The target is a C2H2-type domain-containing protein from Thermoprotei, possibly just one domain of it: MPSASALASKLVPYVARIAAGIRVDRKKIEEIAGPSMARIALEVIDRVVPWIVTTRNGLLRCGLCGKGPFTKRGLYLHLIRVHQADIRYMIEDELERLIKVMHTYGAWKI

The starting binder is a nanobody (VHH), numbered sequentially along its chain: QVQLVESGGGLVQAGGSLRLSCAASGIIFDILFMAWYRQDPGKQRALVARIFRRGRTRYDDSVKGRFTISRDNAKNTVHLQMNSLKPEDTAVYYCNAKEGGTAVEYWGQGTQVTVSS

Computed backbone of the complex, before any changes:
């Protein structure tokens, strides 16, 4: 099973694409995460995306620094080039939080 | 309603120090990060420093080595230690927090920092 850090690194481009409104193949994300982590990975992506993009008057802005407006590709490139490390950190942190919650909640139910 | 309240701003001579503090008026249970922004007249707010809930920090290049952001995990309080202040640091400074679960952002009213030469 890959570490949360290793998985987070692989998920960064997908999170950035989705935030920018660029289509991604959900099955690719599931393949990267593997069967045991696929649901958690998709949930983490859903939680992180709103943190890194803001839409104002139909125009895309970076949710981390407020720069914009951007095109879809412009926002993707900005997120990767300027915020890659912070996005990875956010994904990793959220993965660890959700894994802990799943173990705690699941372990205490019959 | 949670509000952020800044304190510690004021007038200081170049080379001096200030410590800004920001406290929430209520409880934010799932803070993703807290941050300080600055605003110059006629401009958009610009990020100065950010601290995530696990302690990772980010700084604008112009303040690296001079400013330190820190967080009191128990109180949802953030501080900005501003050392070696320059006249260019003069601005209104705003506290900001982002909630992880809802993505809601909170902003303070701002505190003036003025650095005289």
């Amino acid at each position: 099973m890959p570490s949360a850090s290793a998985l987070a690194s692989k998920l960064v481009p997908y999170v950035a694409r989705i935030a920018a409104g660029i289509r991604v193949d959900r099955k690719k994300i599931e393949e990267i995460a593997g069967p045991s982590m696929a649901r958690i990975a998709l949930e983490v992506i859903d939680r992180v995306v709103p943190w890194i993009v803001t839409t104002r008057n139909g125009l895309l802005r970076c949710g981390l620094c407020g720069k914009g407006p951007f095109t879809k590709r412009g926002l993707y490139l900005h997120l990767i080039r300027v915020h890659q490390a912070d996005i990875r950190y956010m994904i990793e942190d959220e993965l660890e939080r959700l894994i802990k919650v799943m173990h705690t909640y699941g372990a205490w139910k019959i | 309603q949670v509000q952020l309240v800044e304190s510690g701003g004021g007038l200081v001579q170049a080379g001096g120090s200030l410590r800004l503090s920001c406290a929430a008026s209520g409880i934010i249970f799932d803070i993703l990060f807290m941050a300080w922004y600055r605003q110059d007249p006629g401009k958009q707010r610009a990020l100065v420093a950010r601290i995530f809930r696990r302690g990772r920090t980010r700084y604008d290049d112009s303040v690296k080595g001079r400013f330190t952001i820190s967080r009191d995990n128990a109180k949802n309080t953030v501080h900005l230690q501003m050392n070696s202040l320059k006249p260019e640091d003069t601005a209104v400074y705003y506290c900001n927090a982002k909630e992880g679960g809802t993505a809601v952002e909170y902003w303070g009213q701002g505190t003036q920092v003025t650095v005289s030469s």

The site takes in the target's helical residues P50, W51, H83, A85, D86, Y89, M90, D93, E94 and E96, strand residues T54 and R61, and a loop from G63 to G68. It offers acidic side chains, exposed hydrophobic surface and backbone groups available for hydrogen bonding. All structures and binding effects here are computed, and none is measured. Each trial mutates the template, meaning the best binder so far.

Trial 1, G100S in CDR3, ranks lower than the starting design. The backbone of G100 hydrogen-bonds to the target's W51, whereas the serine variant cannot be placed on the target with confidence. Glycine may allow a close approach or a backbone shape that a side chain hinders.

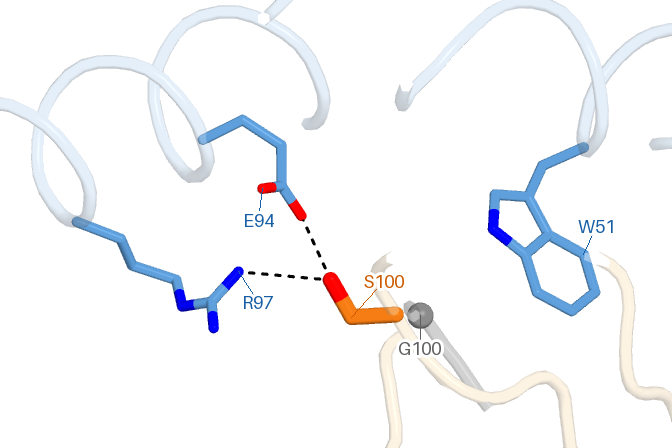
G100S near the target's W51, E94 and R97, with the old side chain gray, the new one orange and target residues blue. Throughout, dashed lines are the polar contacts of just the one model drawn; only those that persist from model to model count as bonds in the text.

In trial 2, R53I in CDR2 is predicted to bind much more weakly. R53 forms salt bridges with the target's D93 and E94 and lies against its R97, despite their like charges. Isoleucine gives no reliable pose, which suggests that the two bridges outweigh any repulsion.

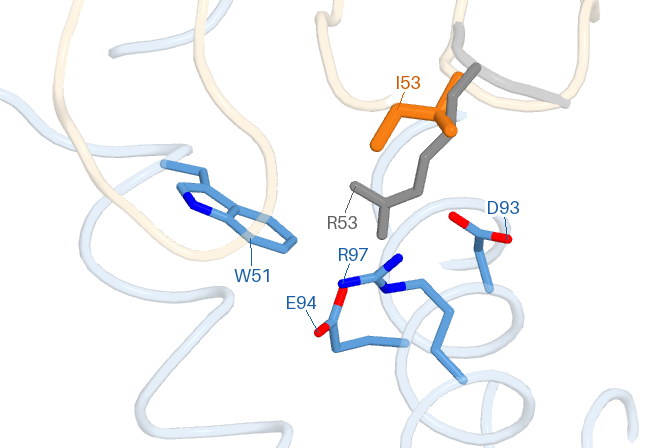
R53I laid onto the earlier design's pose, with the target's W51, D93, E94 and R97.

Trial 3 makes R54G, also in CDR2, and is disfavored by the calculation. The arginine rests on the target's D93 and pairs with both D93 and E96. Glycine supplies neither charge nor packing, and the binder's placement becomes uncertain.

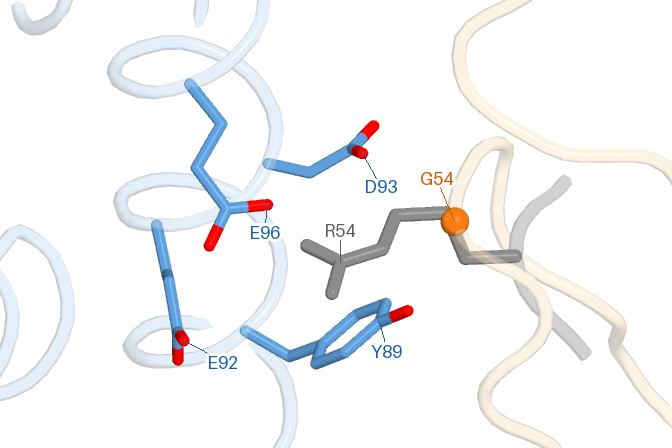
R54G beside the target's Y89, E92, D93 and E96.

With D30S in CDR1, trial 4 is expected to be a far weaker binder. D30 makes a salt bridge to the target's R97, and the serine variant has no dependable pose. A short, neutral side chain presumably cannot replace that pairing, which may also ease the closeness of R97 to the binder's R53.

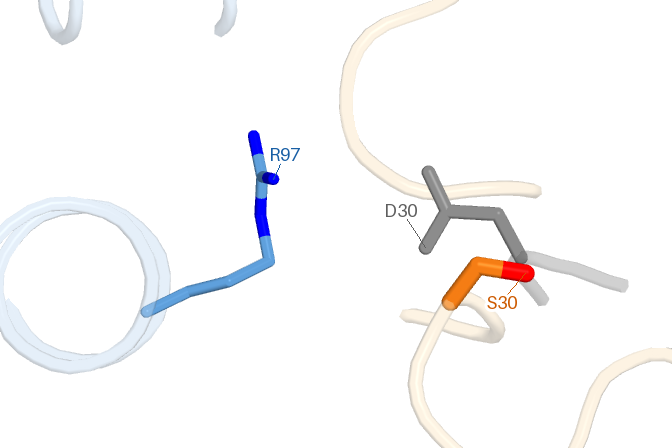
D30S and the target's R97.

Trial 5 combines R54G with G55Q in CDR2 and ranks lower. The bridges from R54 to the target's D93 and E96 are removed again, while G55 only grazes its Y89 in the template. The pose is unresolved. Since R54G is unfavorable alone, all we learn about the glutamine is that it does not rescue it.

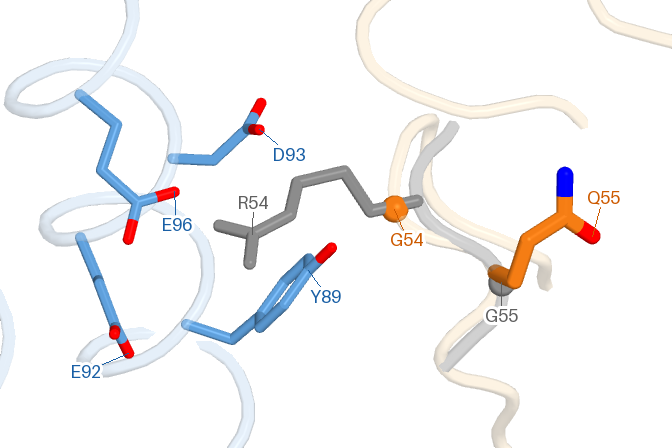
R54G and G55Q with the target's Y89, E92, D93 and E96.

Trial 6, G101R in CDR3, is predicted to bind more tightly. Neither glycine nor arginine keeps a steady contact with the target, so the contacts do not explain the gain. An effect on loop shape or overall charge is possible. R101 goes into the template.

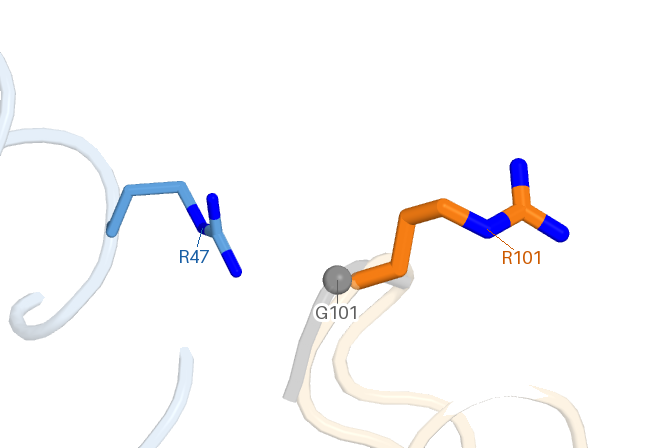
G101R and the target's R47.

A103S, the CDR3 mutation of trial 7, is computed to be unfavorable. Alanine sits against the target's P50, and serine keeps that packing while adding a hydrogen bond to the P50 backbone. An extra bond need not be a net gain: the hydroxyl may lose more by leaving water than it recovers here.

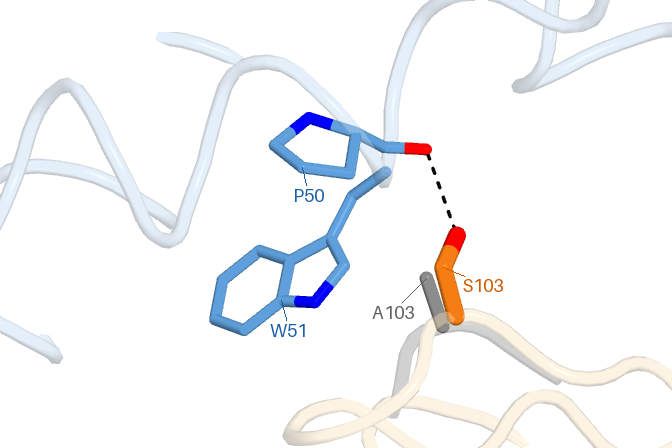
A103S next to the target's P50 and W51.

In trial 8, K98M in CDR3 ranks far below the template. K98 lies along the target's W51 and hydrogen-bonds to the backbones of W51 and G63. Methionine has similar reach but no charged amine, and no trustworthy pose emerges.

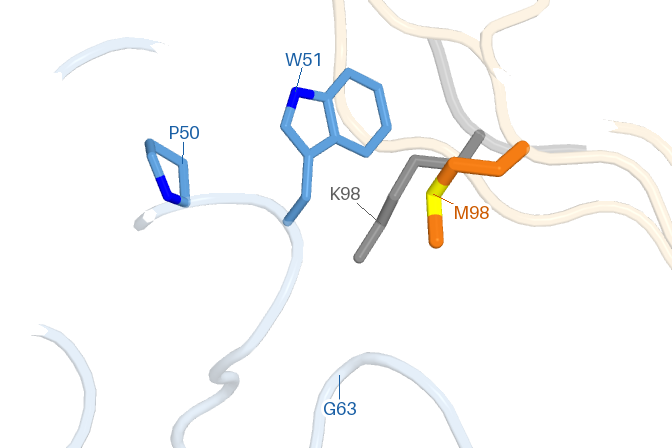
K98M with the target's P50, W51 and G63.

Trial 9 tries K98L, which is strongly disfavored by the calculation. Leucine cannot donate lysine's side-chain hydrogen bonds either, and the placement is again uncertain. Taken together, the two variants suggest that hydrophobic contact with the target's W51 is not enough, and that lysine's polar, charged tip matters.

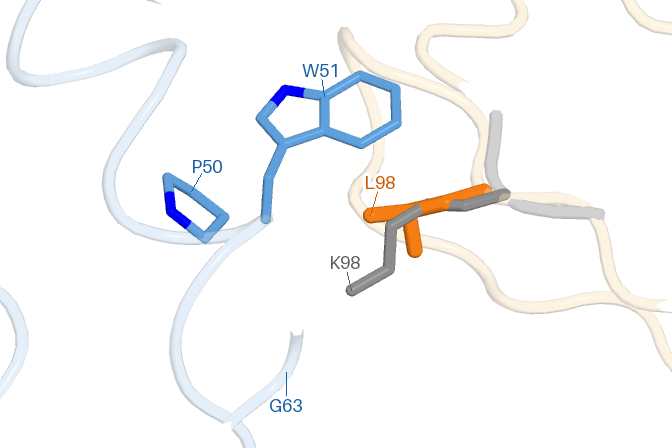
K98L with the target's P50, W51 and G63.

For trial 10, R53S, the prediction is much weaker binding. Serine is too short and too neutral to reproduce the bridges to the target's D93 and E94, and the complex is poorly defined. A small polar residue and a hydrophobic one both fare badly, pointing to a need for arginine's charge and reach.

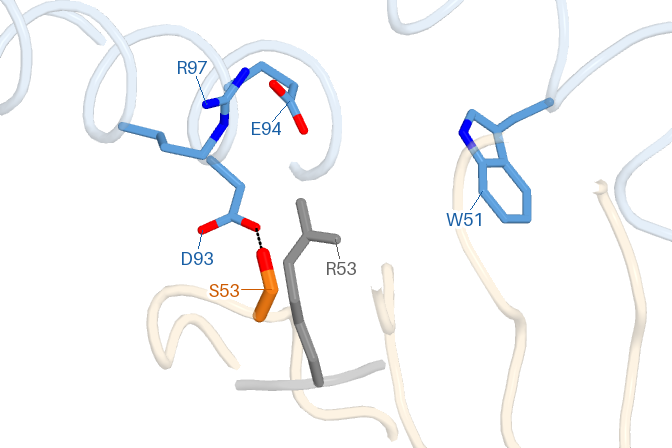
R53S near the target's W51, D93, E94 and R97.

Trial 11, R54W, is computed to be highly unfavorable. Tryptophan offers plenty of packing surface but no positive charge for the target's D93 and E96, and it yields no convincing pose. It does worse against its template than glycine did, so bulk may add a penalty to the lost bridges.

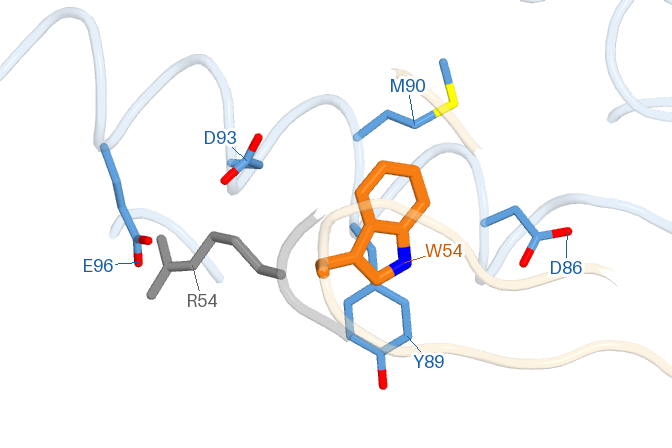
R54W among the target's D86, Y89, M90, D93 and E96.

Trial 12 pairs R50I in CDR2 with G100M and ranks much lower. In the template, R50 hydrogen-bonds to the backbone of the target's L64 and forms a salt bridge with D86, while G100 bonds to W51. Isoleucine cannot make those polar contacts, and methionine may crowd W51. The variant has no settled pose, and the two effects cannot be separated.

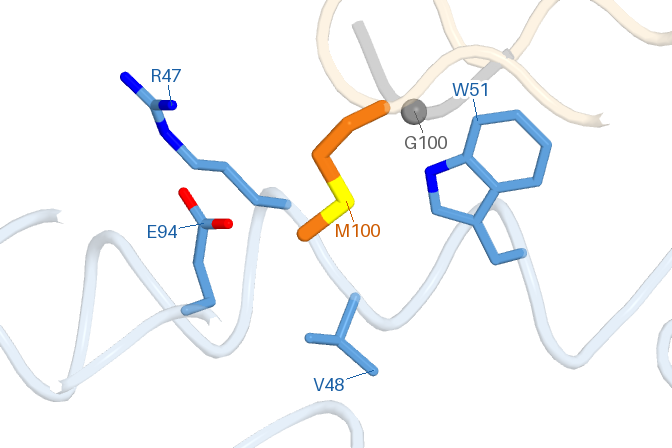
G100M with the target's R47, V48, W51 and E94.

In trial 13, I28T in CDR1 is favored by the calculation. Neither residue touches the target consistently, and elsewhere the binder's framework Y37 loses its hydrogen bond to the backbone of the target's L64. The contacts give no reason for the gain, though a more polar residue may suit this spot away from the interface. T28 joins R101 in the template.

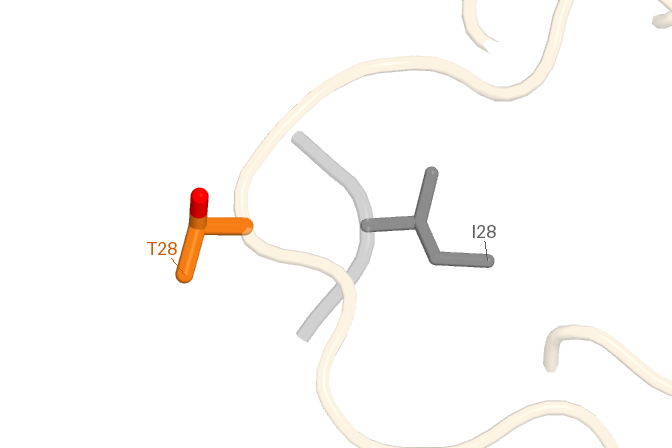
I28T, with no target residue close enough to be drawn.

Trial 14, G55N, is expected to be a much weaker binder. The glycine's light touch on the target's Y89 disappears, and the binder's neighboring R56 stops packing against the target's A85. These are small changes for so large a drop, so glycine may be needed to shape the CDR2 turn that presents the arginines.

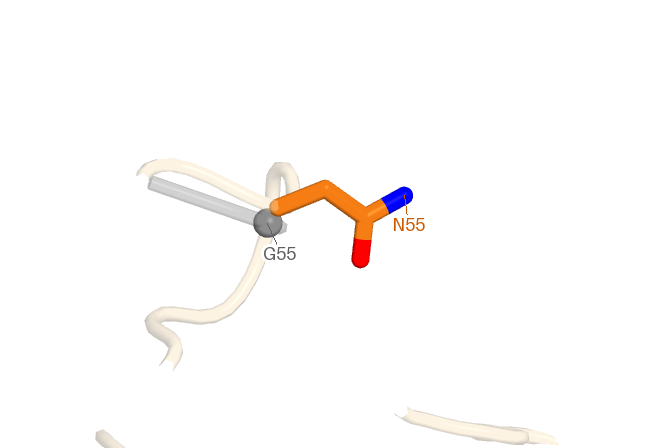
G55N, with no target residue near enough to appear.

Trial 15 makes G100L and E105Q, both in CDR3, and is heavily disfavored. In the template, G100 bonds to the target's W51 and E105 only brushes its T54 and G63. The variant cannot be positioned reliably. Crowding by leucine would fit the other G100 results, but losing the charge at 105 could also contribute.

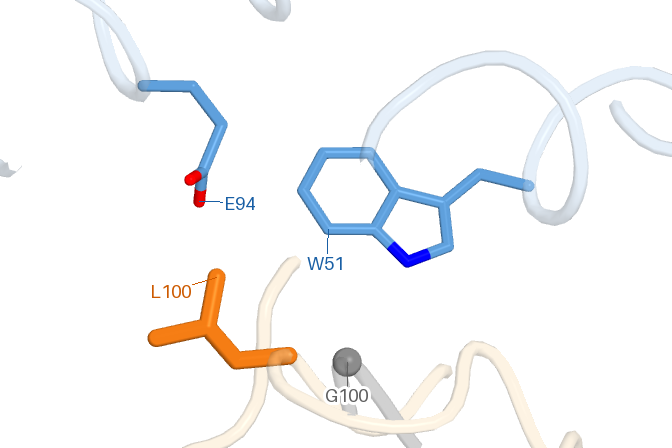
G100L beside the target's W51 and E94.

With R54A and R58G in CDR2, trial 16 is predicted to bind far more weakly. A54 keeps only a faint contact with the target's D93, giving up the bridges to D93 and E96. G58 loses both the salt bridge to the target's D86 and the hydrogen bond to the V82 backbone. Removing two positive charges from an acidic face plausibly explains the drop, though each share is unknown.

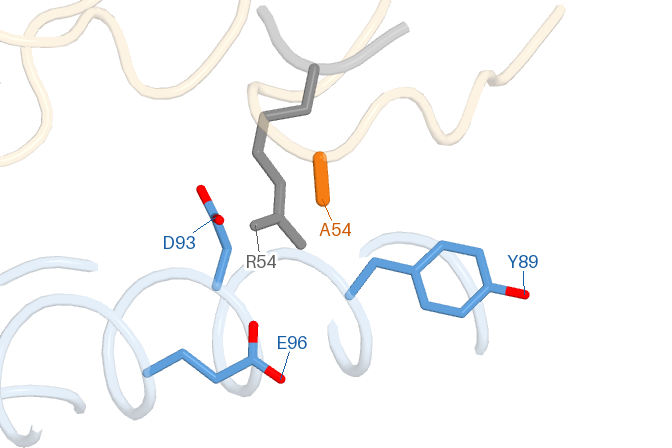
R54A with the target's Y89, D93 and E96.

Trial 17, R58D with E105M, ranks far lower. Aspartate puts a negative charge where arginine paired with the target's D86, and methionine removes the acid near its T54 and G63. No clear pose results. Repulsion from D86 is a reasonable guess, but neither mutation is tested alone.

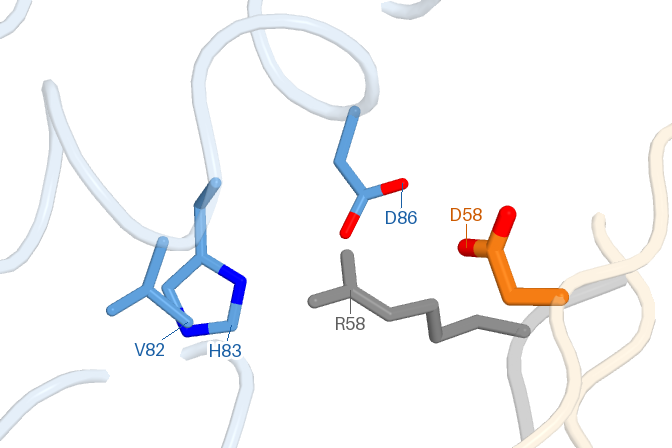
R58D near the target's V82, H83 and D86.

Trial 18, R58H with E105D, ranks higher. H58 only skims the target's D86, without the salt bridge or the bond to V82, and D105 just reaches its T54. The binder's K98 also loses its hydrogen bonds to the target's W51 and G63 backbones. These losses do not explain the gain, and neither mutation can be credited alone. They do show that R58 is replaceable in this context, and suggest that lysine's value at 98 goes beyond those two bonds. Both mutations are kept.

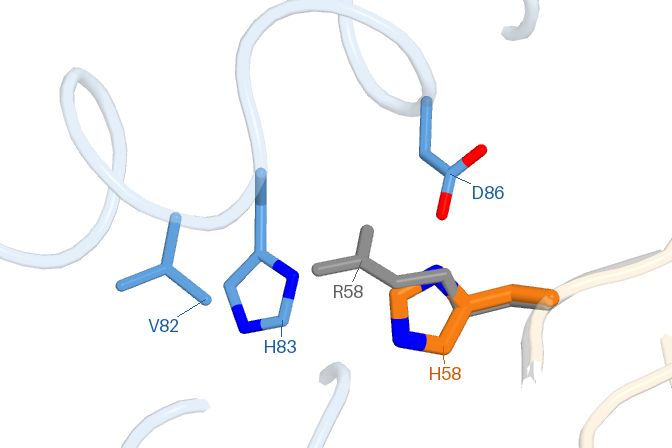
R58H near the target's V82, H83 and D86.

The best design carries I28T, R58H, G101R and E105D, and ranks far above the start with a confidently predicted interface: QVQLVESGGGLVQAGGSLRLSCAASGITFDILFMAWYRQDPGKQRALVARIFRRGRTHYDDSVKGRFTISRDNAKNTVHLQMNSLKPEDTAVYYCNAKEGRTAVDYWGQGTQVTVSS

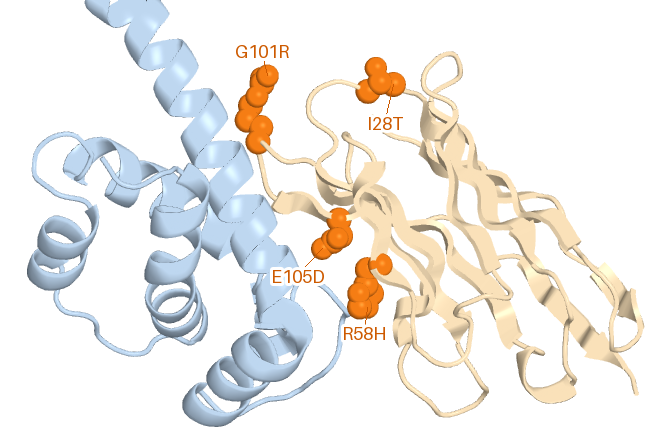
The final complex, with the target pale blue, the binder pale orange and side chains that differ from the start as orange spheres.

The predictions favor a binder that meets the target's acidic helix with long, positive side chains. In the final model, binder R53 pairs with D93 and E94, R54 with D93, and R50 and R56 with D86. Replacing R53 or R54 with a neutral residue is disfavored in every case tried. Binder D30 is also worth keeping, although its bridge to the target's R97 is not among the final contacts.

Nonpolar packing surrounds these charges. Binder F52 lies against the target's D86, Y89 and M90, while L32, K98 and A103 gather around its W51. The target's L64 and C65 meet binder F33, Y37, L47 and R50, and framework Q44 hydrogen-bonds to the target's R61 and G68 backbone. Most of these positions are untested, so their roles rest on the model alone.

In the binder, the calculation prefers lysine to a hydrophobic residue at 98, alanine to serine at 103, and glycine at 55 and 100, where added side chains are best avoided. The predicted gains lie at or beyond the edge of the interface: threonine at 28, arginine at 101, and histidine at 58 together with aspartate at 105.